# Designing an antibody against TFIIH subunit 5

The target is subunit 5 of mammalian general transcription factor IIH (TFIIH), a complex involved in transcription and DNA repair. The site is a largely helical surface that mixes hydrophobic and polar side chains. The binder is an antibody Fv, made of VH and VL domains.

Target: MVNVLKGVLIECDPAMKQFLLYLDESNALGKKFIIQDIDDTHVFVIAELVNVLQERVGELMDQNAFSLTQK

Starting antibody: VH: EVQLVQSGAEVKKPGESLKISCKGSGYSFTTYFIGWVRQMPGKGLEWMGIIFPAFSFIRYSPSFQGQVTISADKSISTAYLQWSSLKASDTAMYYCARWNVRGGRTAFDIWGQGTMVTVSS VL: DIQMTQSPSTLSASVGDRVTITCRASQSIDDKLAWYQQRPGKAPKLLIYKVSNLESGVPSRFSGSGSGTEFTLTISSLQPDDFATYYCQHHHSSSGGITFGQGTKVEIK

Here is the predicted structure of the unmutated complex.
């Protein structure tokens, strides 16, 4: 039996790439979302989780935005 | 070569402030987490917290939340651990270490040499 | 929170011995477990990550295994440089927290 897993290639800067790896290893979405780590600026992500991931990253960045904007 | 070099040993009195440093070299400093680990004399290792310098994203161990401040200066590739008012019980060896998540590692792969902090009256 | 308990706390052994150190979790955990070696007066050194993967430059006499609540570090033939304290470490998948075991000191017999 062949199972098809749809993915989306995400392009991001190296810092965001490492943060995404941290989130995947920390199970931030309750399940693994990275299919394949491509290079320093690319990662292949489960397609159906992209919107959830974008929302979760936005939430976490907002939580830390106070520290980034408070010089 | 990848290194973390910490500031030198400190001898302080209770109530004094202190800021110790951890300078990274030989790698992209802002794209890895840096953790702080305490080792009290004769005791084991205790995780204090981590920082991701690129976003100033910080997580403290519940035991250390409010007790210390973790920070970083990206422009000089340096992380800091800071006390506003030292106690004798802060006497310990303090390590910084690089937290690596690549390849599923989730481990401290590079360690600084340690900074001994002695707080006595 | 998950507690990591190592056994034994201290172990006496001779060069050439097979040494086994156990790290036990208070509840079943995933594979985010690492082992470190700390010689007296030195910083810890990563030996094994993700239960069984040897870090680059670590001698093949070191190996790790386990799952669920019980994990082991094995030194197949103890060498003089291996007399040290060993720590396990778990990265908590659900909280992102980090916990070390209390350590196992391997002493010369």

All structures and effects on binding here are computed, not measured. Numbering is sequential along each chain, and antibody residues are marked VH or VL. Each candidate is built on, and compared with, the best design so far, called the baseline.

## VH Ser56 to Asn

Changing VH Ser56 to Asn leaves predicted affinity about level, so the baseline stays. The starting antibody has no reliable placement on the target, and the new CDR-H2 asparagine finds no lasting partner.

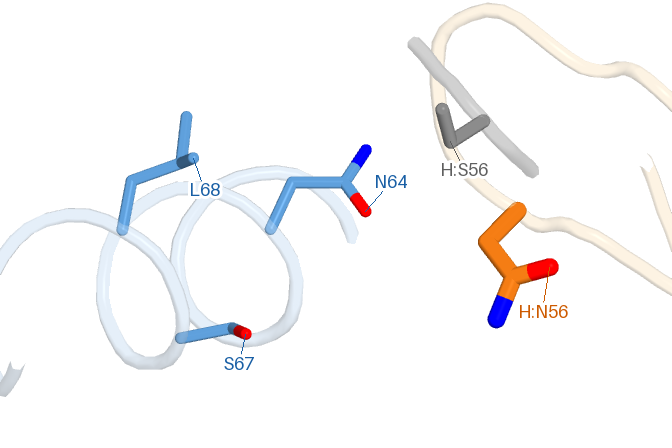
VH Ser56 (gray) to Asn (orange), with target Asn64, Ser67 and Leu68 in blue. In every panel, a dashed line is a polar contact in that particular model; only those that persist from model to model count as bonds in the text.

## VH Phe33 to Thr, Ile50 to Tyr and Phe55 to Leu; VL Ser93 to Thr

With these four mutations, the candidate ranks lower. Its placement is as uncertain as the baseline's, so contacts cannot explain the drop.

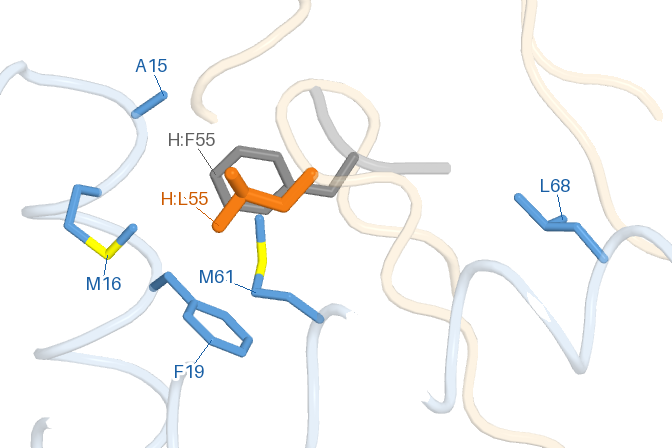
VH Phe55 to Leu, with target Ala15, Met16, Phe19 and Met61.

## VL Ser93 to Gly

When VL Ser93 becomes Gly, the modelled interface improves, giving a new baseline. The antibody now has a well-defined position, with this CDR-L3 residue grazing target Ser26 and Asn27. Such light contact suggests that glycine helps through backbone freedom or small size.

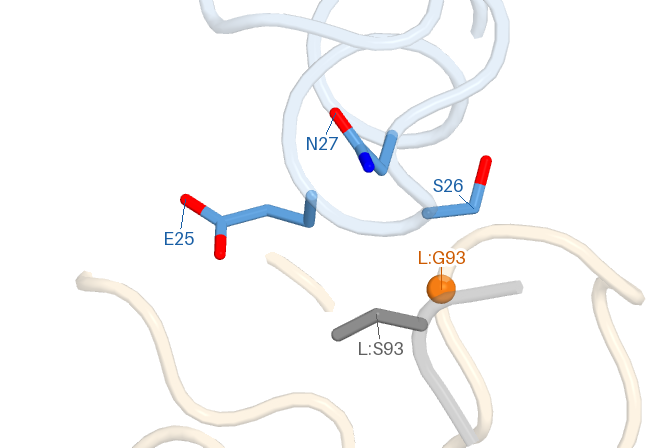
VL Ser93 to Gly, with target Glu25, Ser26 and Asn27.

## VH Phe57 to Met

Replacing VH Phe57 with Met is expected to reduce affinity. The CDR-H2 ring rests against target Phe19, Tyr22 and Leu60, and without it the antibody's position becomes uncertain. Flexible methionine probably matches this hydrophobic patch less well than a flat ring.

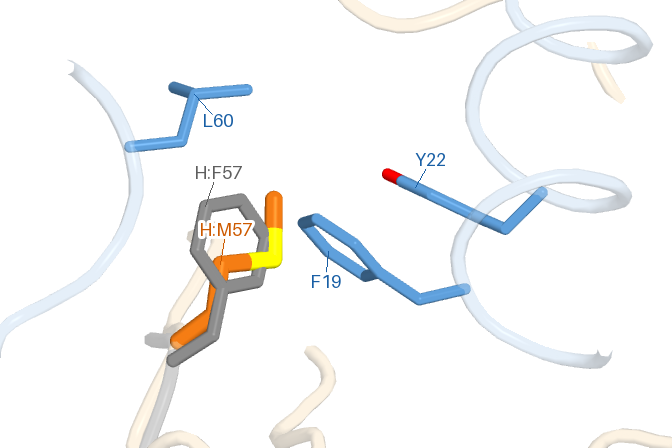
VH Phe57 to Met, with target Phe19, Tyr22 and Leu60.

## VL His91 to Phe

With VL His91 changed to Phe, predicted affinity rises, and the mutation is kept. Histidine lies against target Ser26, while phenylalanine also reaches Tyr22 and Glu25, plausibly because a larger, less polar ring fits there. Elsewhere, target Gln18 gains contact with VH Phe33 and a hydrogen bond to the VH Val101 backbone, although VH Phe55 leaves target Ala15.

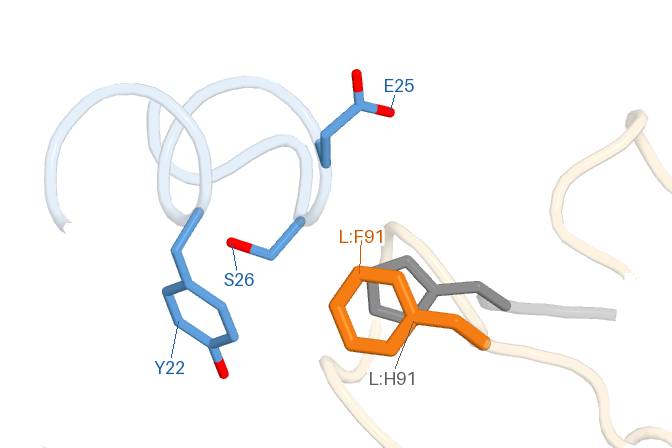
VL His91 to Phe, with target Tyr22, Glu25 and Ser26.

## VH Phe55 to Tyr

The VH Phe55 to Tyr candidate ranks higher and becomes the baseline. The ring still sits against target Met16, Phe19 and Met61, and its new hydroxyl hydrogen bonds to the Met16 backbone. Adding a polar anchor while preserving hydrophobic packing likely explains the gain.

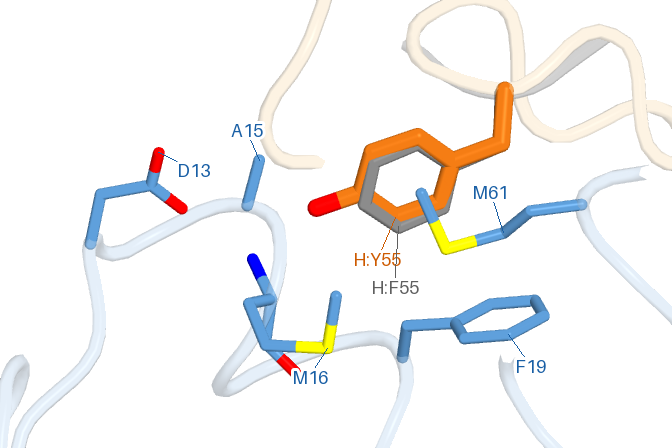
VH Phe55 to Tyr, with target Met16, Phe19 and Met61.

## VH Thr31 to Leu

On changing VH Thr31 to Leu, predicted affinity falls, so threonine stays. Both versions of this CDR-H1 residue touch target Pro14 and Ala15 and hydrogen bond through their backbone to Gln18. The contacts leave the loss unexplained.

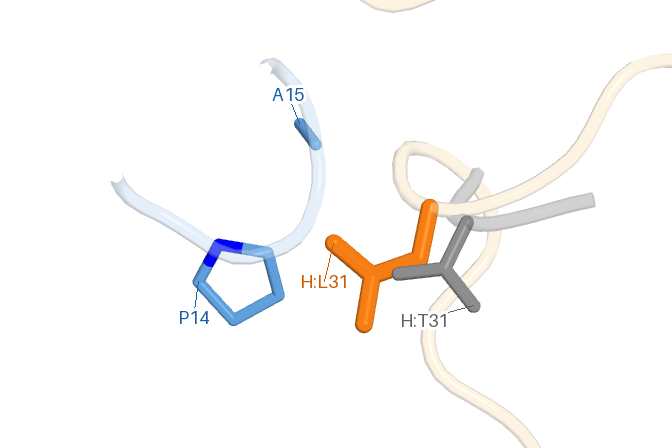
VH Thr31 to Leu, with target Pro14 and Ala15.

## VH Phe57 to Trp

Enlarging VH Phe57 to Trp makes the modelled interface deteriorate. Tryptophan keeps target Phe19 and Tyr22 but loses Leu60. Together with the methionine result, this suggests that the patch favors phenylalanine's particular shape.

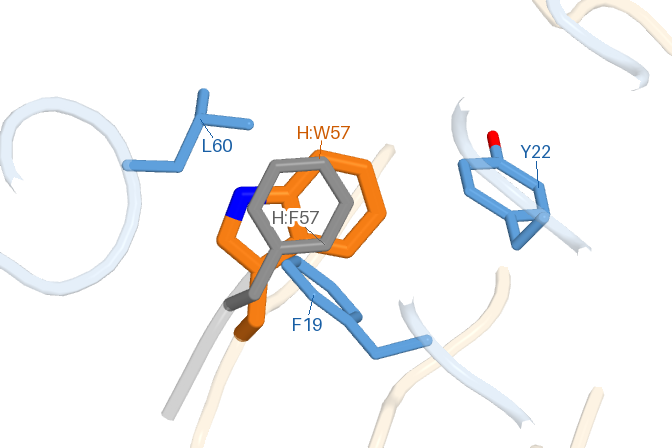
VH Phe57 to Trp, with target Phe19, Tyr22 and Leu60.

## VH Phe33 to Arg

Swapping VH Phe33 for Arg is expected to reduce affinity sharply. The CDR-H1 ring nestles against target Gln18, Phe19 and Tyr22, whereas the mutant cannot be placed reliably. Burying a charge on this largely aromatic surface is probably costly.

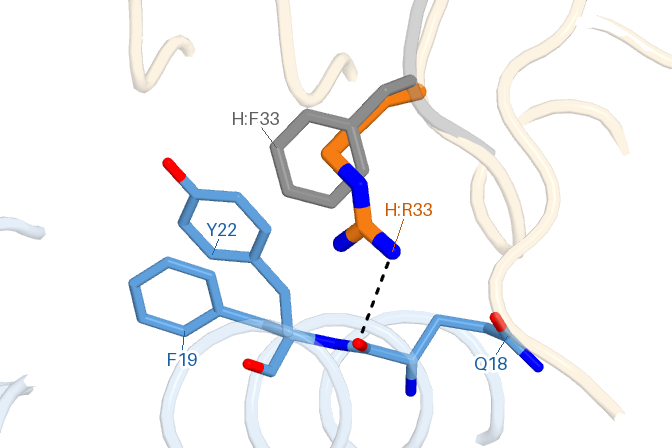
VH Phe33 to Arg, with target Gln18, Phe19 and Tyr22.

## VL Gly93 to Leu

The VL Gly93 to Leu candidate ranks far lower. Glycine only skims target Glu25, Ser26 and Asn27, while leucine presses against Glu25 and Asn27 and forms a backbone-to-backbone hydrogen bond with the latter. More contact is not always better: the loop may need a shape that glycine adopts more easily than serine or leucine.

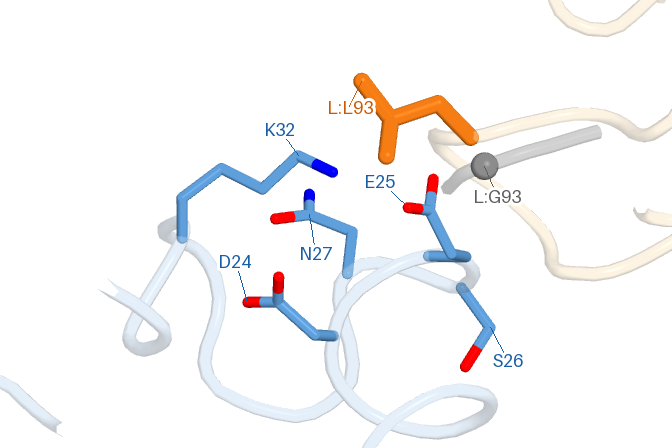
VL Gly93 to Leu, with target Glu25, Ser26 and Asn27.

## VH Thr30 to Val

Mutating VH Thr30 to Val lowers predicted affinity. Either residue merely brushes target Ala15, so the contacts do not show why trading a hydroxyl for a methyl matters.

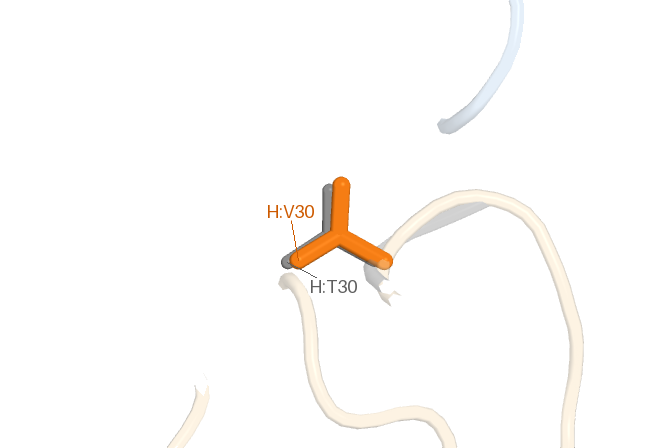
VH Thr30 to Val, with no target residue near enough to draw.

## VH Trp99 to Leu

With VH Trp99 changed to Leu, the ranking hardly moves, and the baseline stands. This CDR-H3 position trades a faint contact with target Tyr22 for one with Gln18, while VH Phe33 loses Gln18. The large ring seems to contribute little directly.

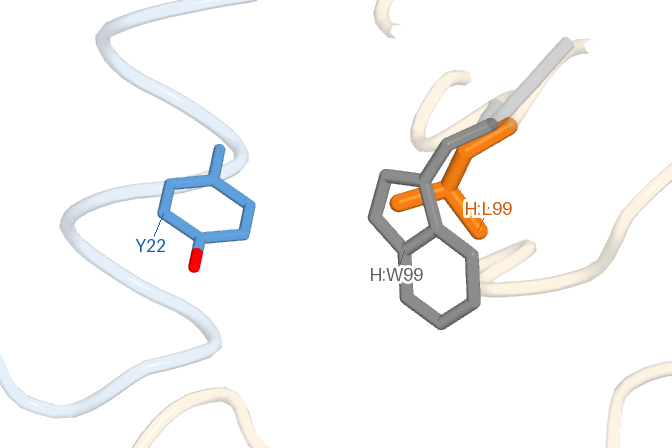
VH Trp99 to Leu, with target Tyr22.

## VH Phe33 to Asn, Ile50 to Val and Arg102 to Tyr; VL Phe91 to Arg

Under these four mutations, the modelled interface deteriorates badly. In the baseline, VH Phe33, VH Ile50 and VL Phe91 all meet target Tyr22, while VH Arg102 grazes target Gln18, Leu21 and Asp40. The candidate has no dependable placement. Stripping hydrophobic cover from Tyr22 is a plausible cause, but no single mutation can be blamed.

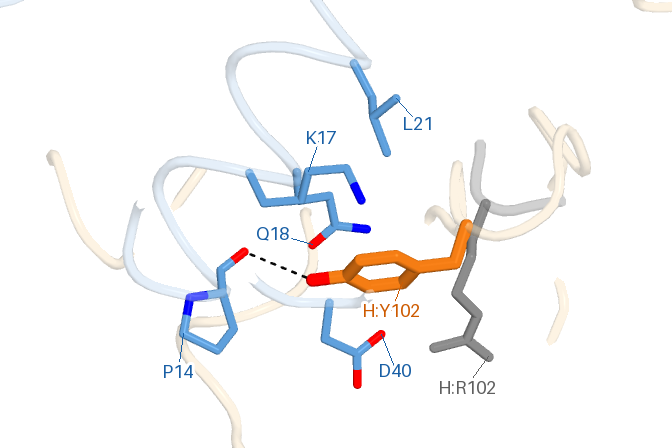
VH Arg102 to Tyr, with target Gln18, Leu21 and Asp40.

## VH Phe33 to Ala

Trimming VH Phe33 to Ala is expected to reduce affinity. Alanine holds none of the ring's contacts with target Gln18, Phe19 and Tyr22. Its neighbors rearrange: VH Tyr32, Phe52 and Tyr55 gain contacts, while VH Thr31 and Ile50 lose some. Since alanine and arginine both fare worse, the ring itself appears to matter.

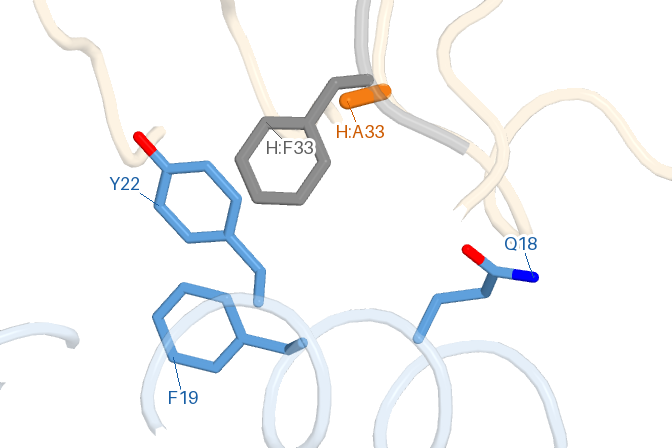
VH Phe33 to Ala, with target Gln18, Phe19 and Tyr22.

## VL Phe91 to Tyr

When VL Phe91 becomes Tyr, predicted affinity falls. Tyrosine hydrogen bonds to target Ser26 but gives up Tyr22 and Glu25. VH Phe33 also loses target Gln18, and VH Val101 loses Glu25. Unlike at VH position 55, the hydroxyl seems to come at the expense of packing.

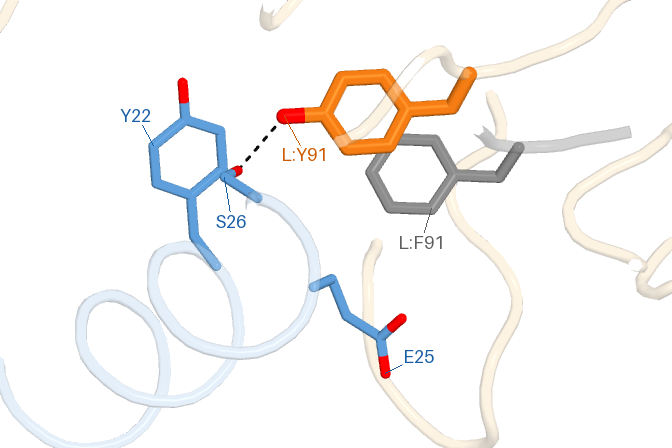
VL Phe91 to Tyr, with target Tyr22, Glu25 and Ser26.

## VH Thr31 to Leu and Thr106 to Leu; VL Ser94 to Asp and Ser95 to Gly

Together, these mutations are expected to enhance affinity, and all four enter the baseline. Where the serines made little or no contact, VL Asp94 hydrogen bonds to target Asn27, and VL Gly95 bonds backbone to backbone with Ser26. VL Lys32 gains a hydrogen bond to the backbone of target Glu25, a residue that VH Leu106 touches as threonine did. VH Tyr55 picks up target Ala15.

VH Leu31 keeps target Pro14 and Ala15, but it and VH Val101 lose their backbone bonds to Gln18, and VH Phe33 loses Gln18 and Phe19. Because VH Leu31 alone ranks lower, the new VL hydrogen bonds are a plausible source of the gain, though no mutation can be credited individually.

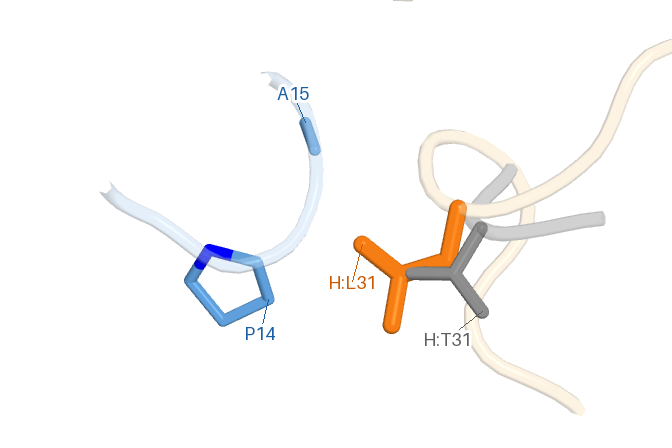
VH Thr31 to Leu, with target Pro14 and Ala15.

## VH Tyr55 to Phe, Arg102 to Lys and Leu106 to Val; VL Asp94 to Ser

This combination ranks far lower and is dropped. VH Lys102 trades arginine's contact with target Gln18 for a salt bridge to Asp40, VH Val106 still touches target Glu25, and VH Phe33 and VL Lys32 gain some packing. However, the hydrogen bonds from VH Tyr55, VL Asp94 and VL Gly95 disappear. Their loss may outweigh the gains, though the four effects cannot be separated.

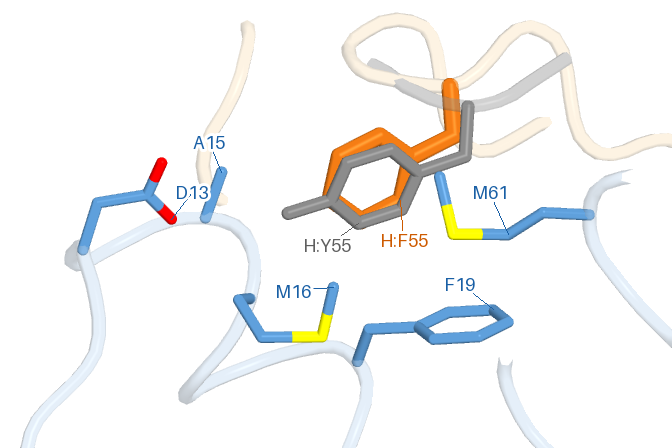
VH Tyr55 to Phe, with target Ala15, Met16, Phe19 and Met61.

## The final design

The best design carries VH Leu31, Tyr55 and Leu106 with VL Phe91, Gly93, Asp94 and Gly95. It ranks far higher than the start, and its interface is predicted with confidence.

Final antibody: VH: EVQLVQSGAEVKKPGESLKISCKGSGYSFTLYFIGWVRQMPGKGLEWMGIIFPAYSFIRYSPSFQGQVTISADKSISTAYLQWSSLKASDTAMYYCARWNVRGGRLAFDIWGQGTMVTVSS VL: DIQMTQSPSTLSASVGDRVTITCRASQSIDDKLAWYQQRPGKAPKLLIYKVSNLESGVPSRFSGSGSGTEFTLTISSLQPDDFATYYCQHFHGDGGGITFGQGTKVEIK

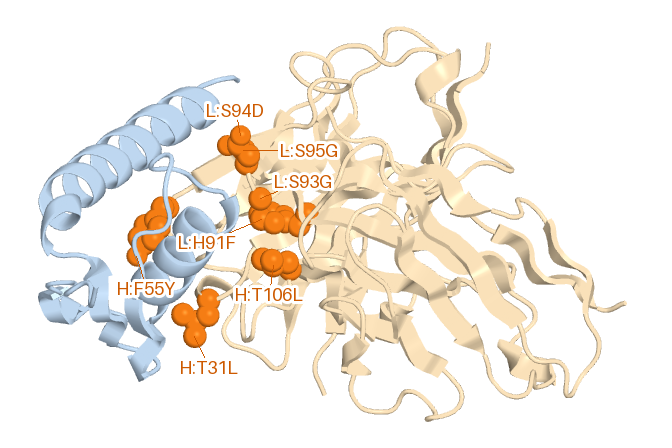
The final complex, with the target pale blue, the antibody pale orange and side chains that differ from the start as orange spheres.

## What this target wants

The predictions favor aromatic and hydrophobic cover around target Phe19 and Tyr22. Phenylalanine is the best residue tried at VH 33, VH 57 and VL 91, supported by VH Ile50 and Phe52. At VH 55, tyrosine is preferred, keeping the packing while reaching the target Met16 backbone.

Along the polar stretch from target Glu25 to Asn27, the favored design has glycine at VL 93, hydrogen bonds from VL Asp94 and Gly95, and a salt bridge from VL Lys32. Of these, only VL 93 is tested alone.

The predictions argue against charge or a tiny side chain at VH 33, reshaping VH Phe57, bulk at VL 93, and gaining a polar contact at the cost of established packing or hydrogen bonds.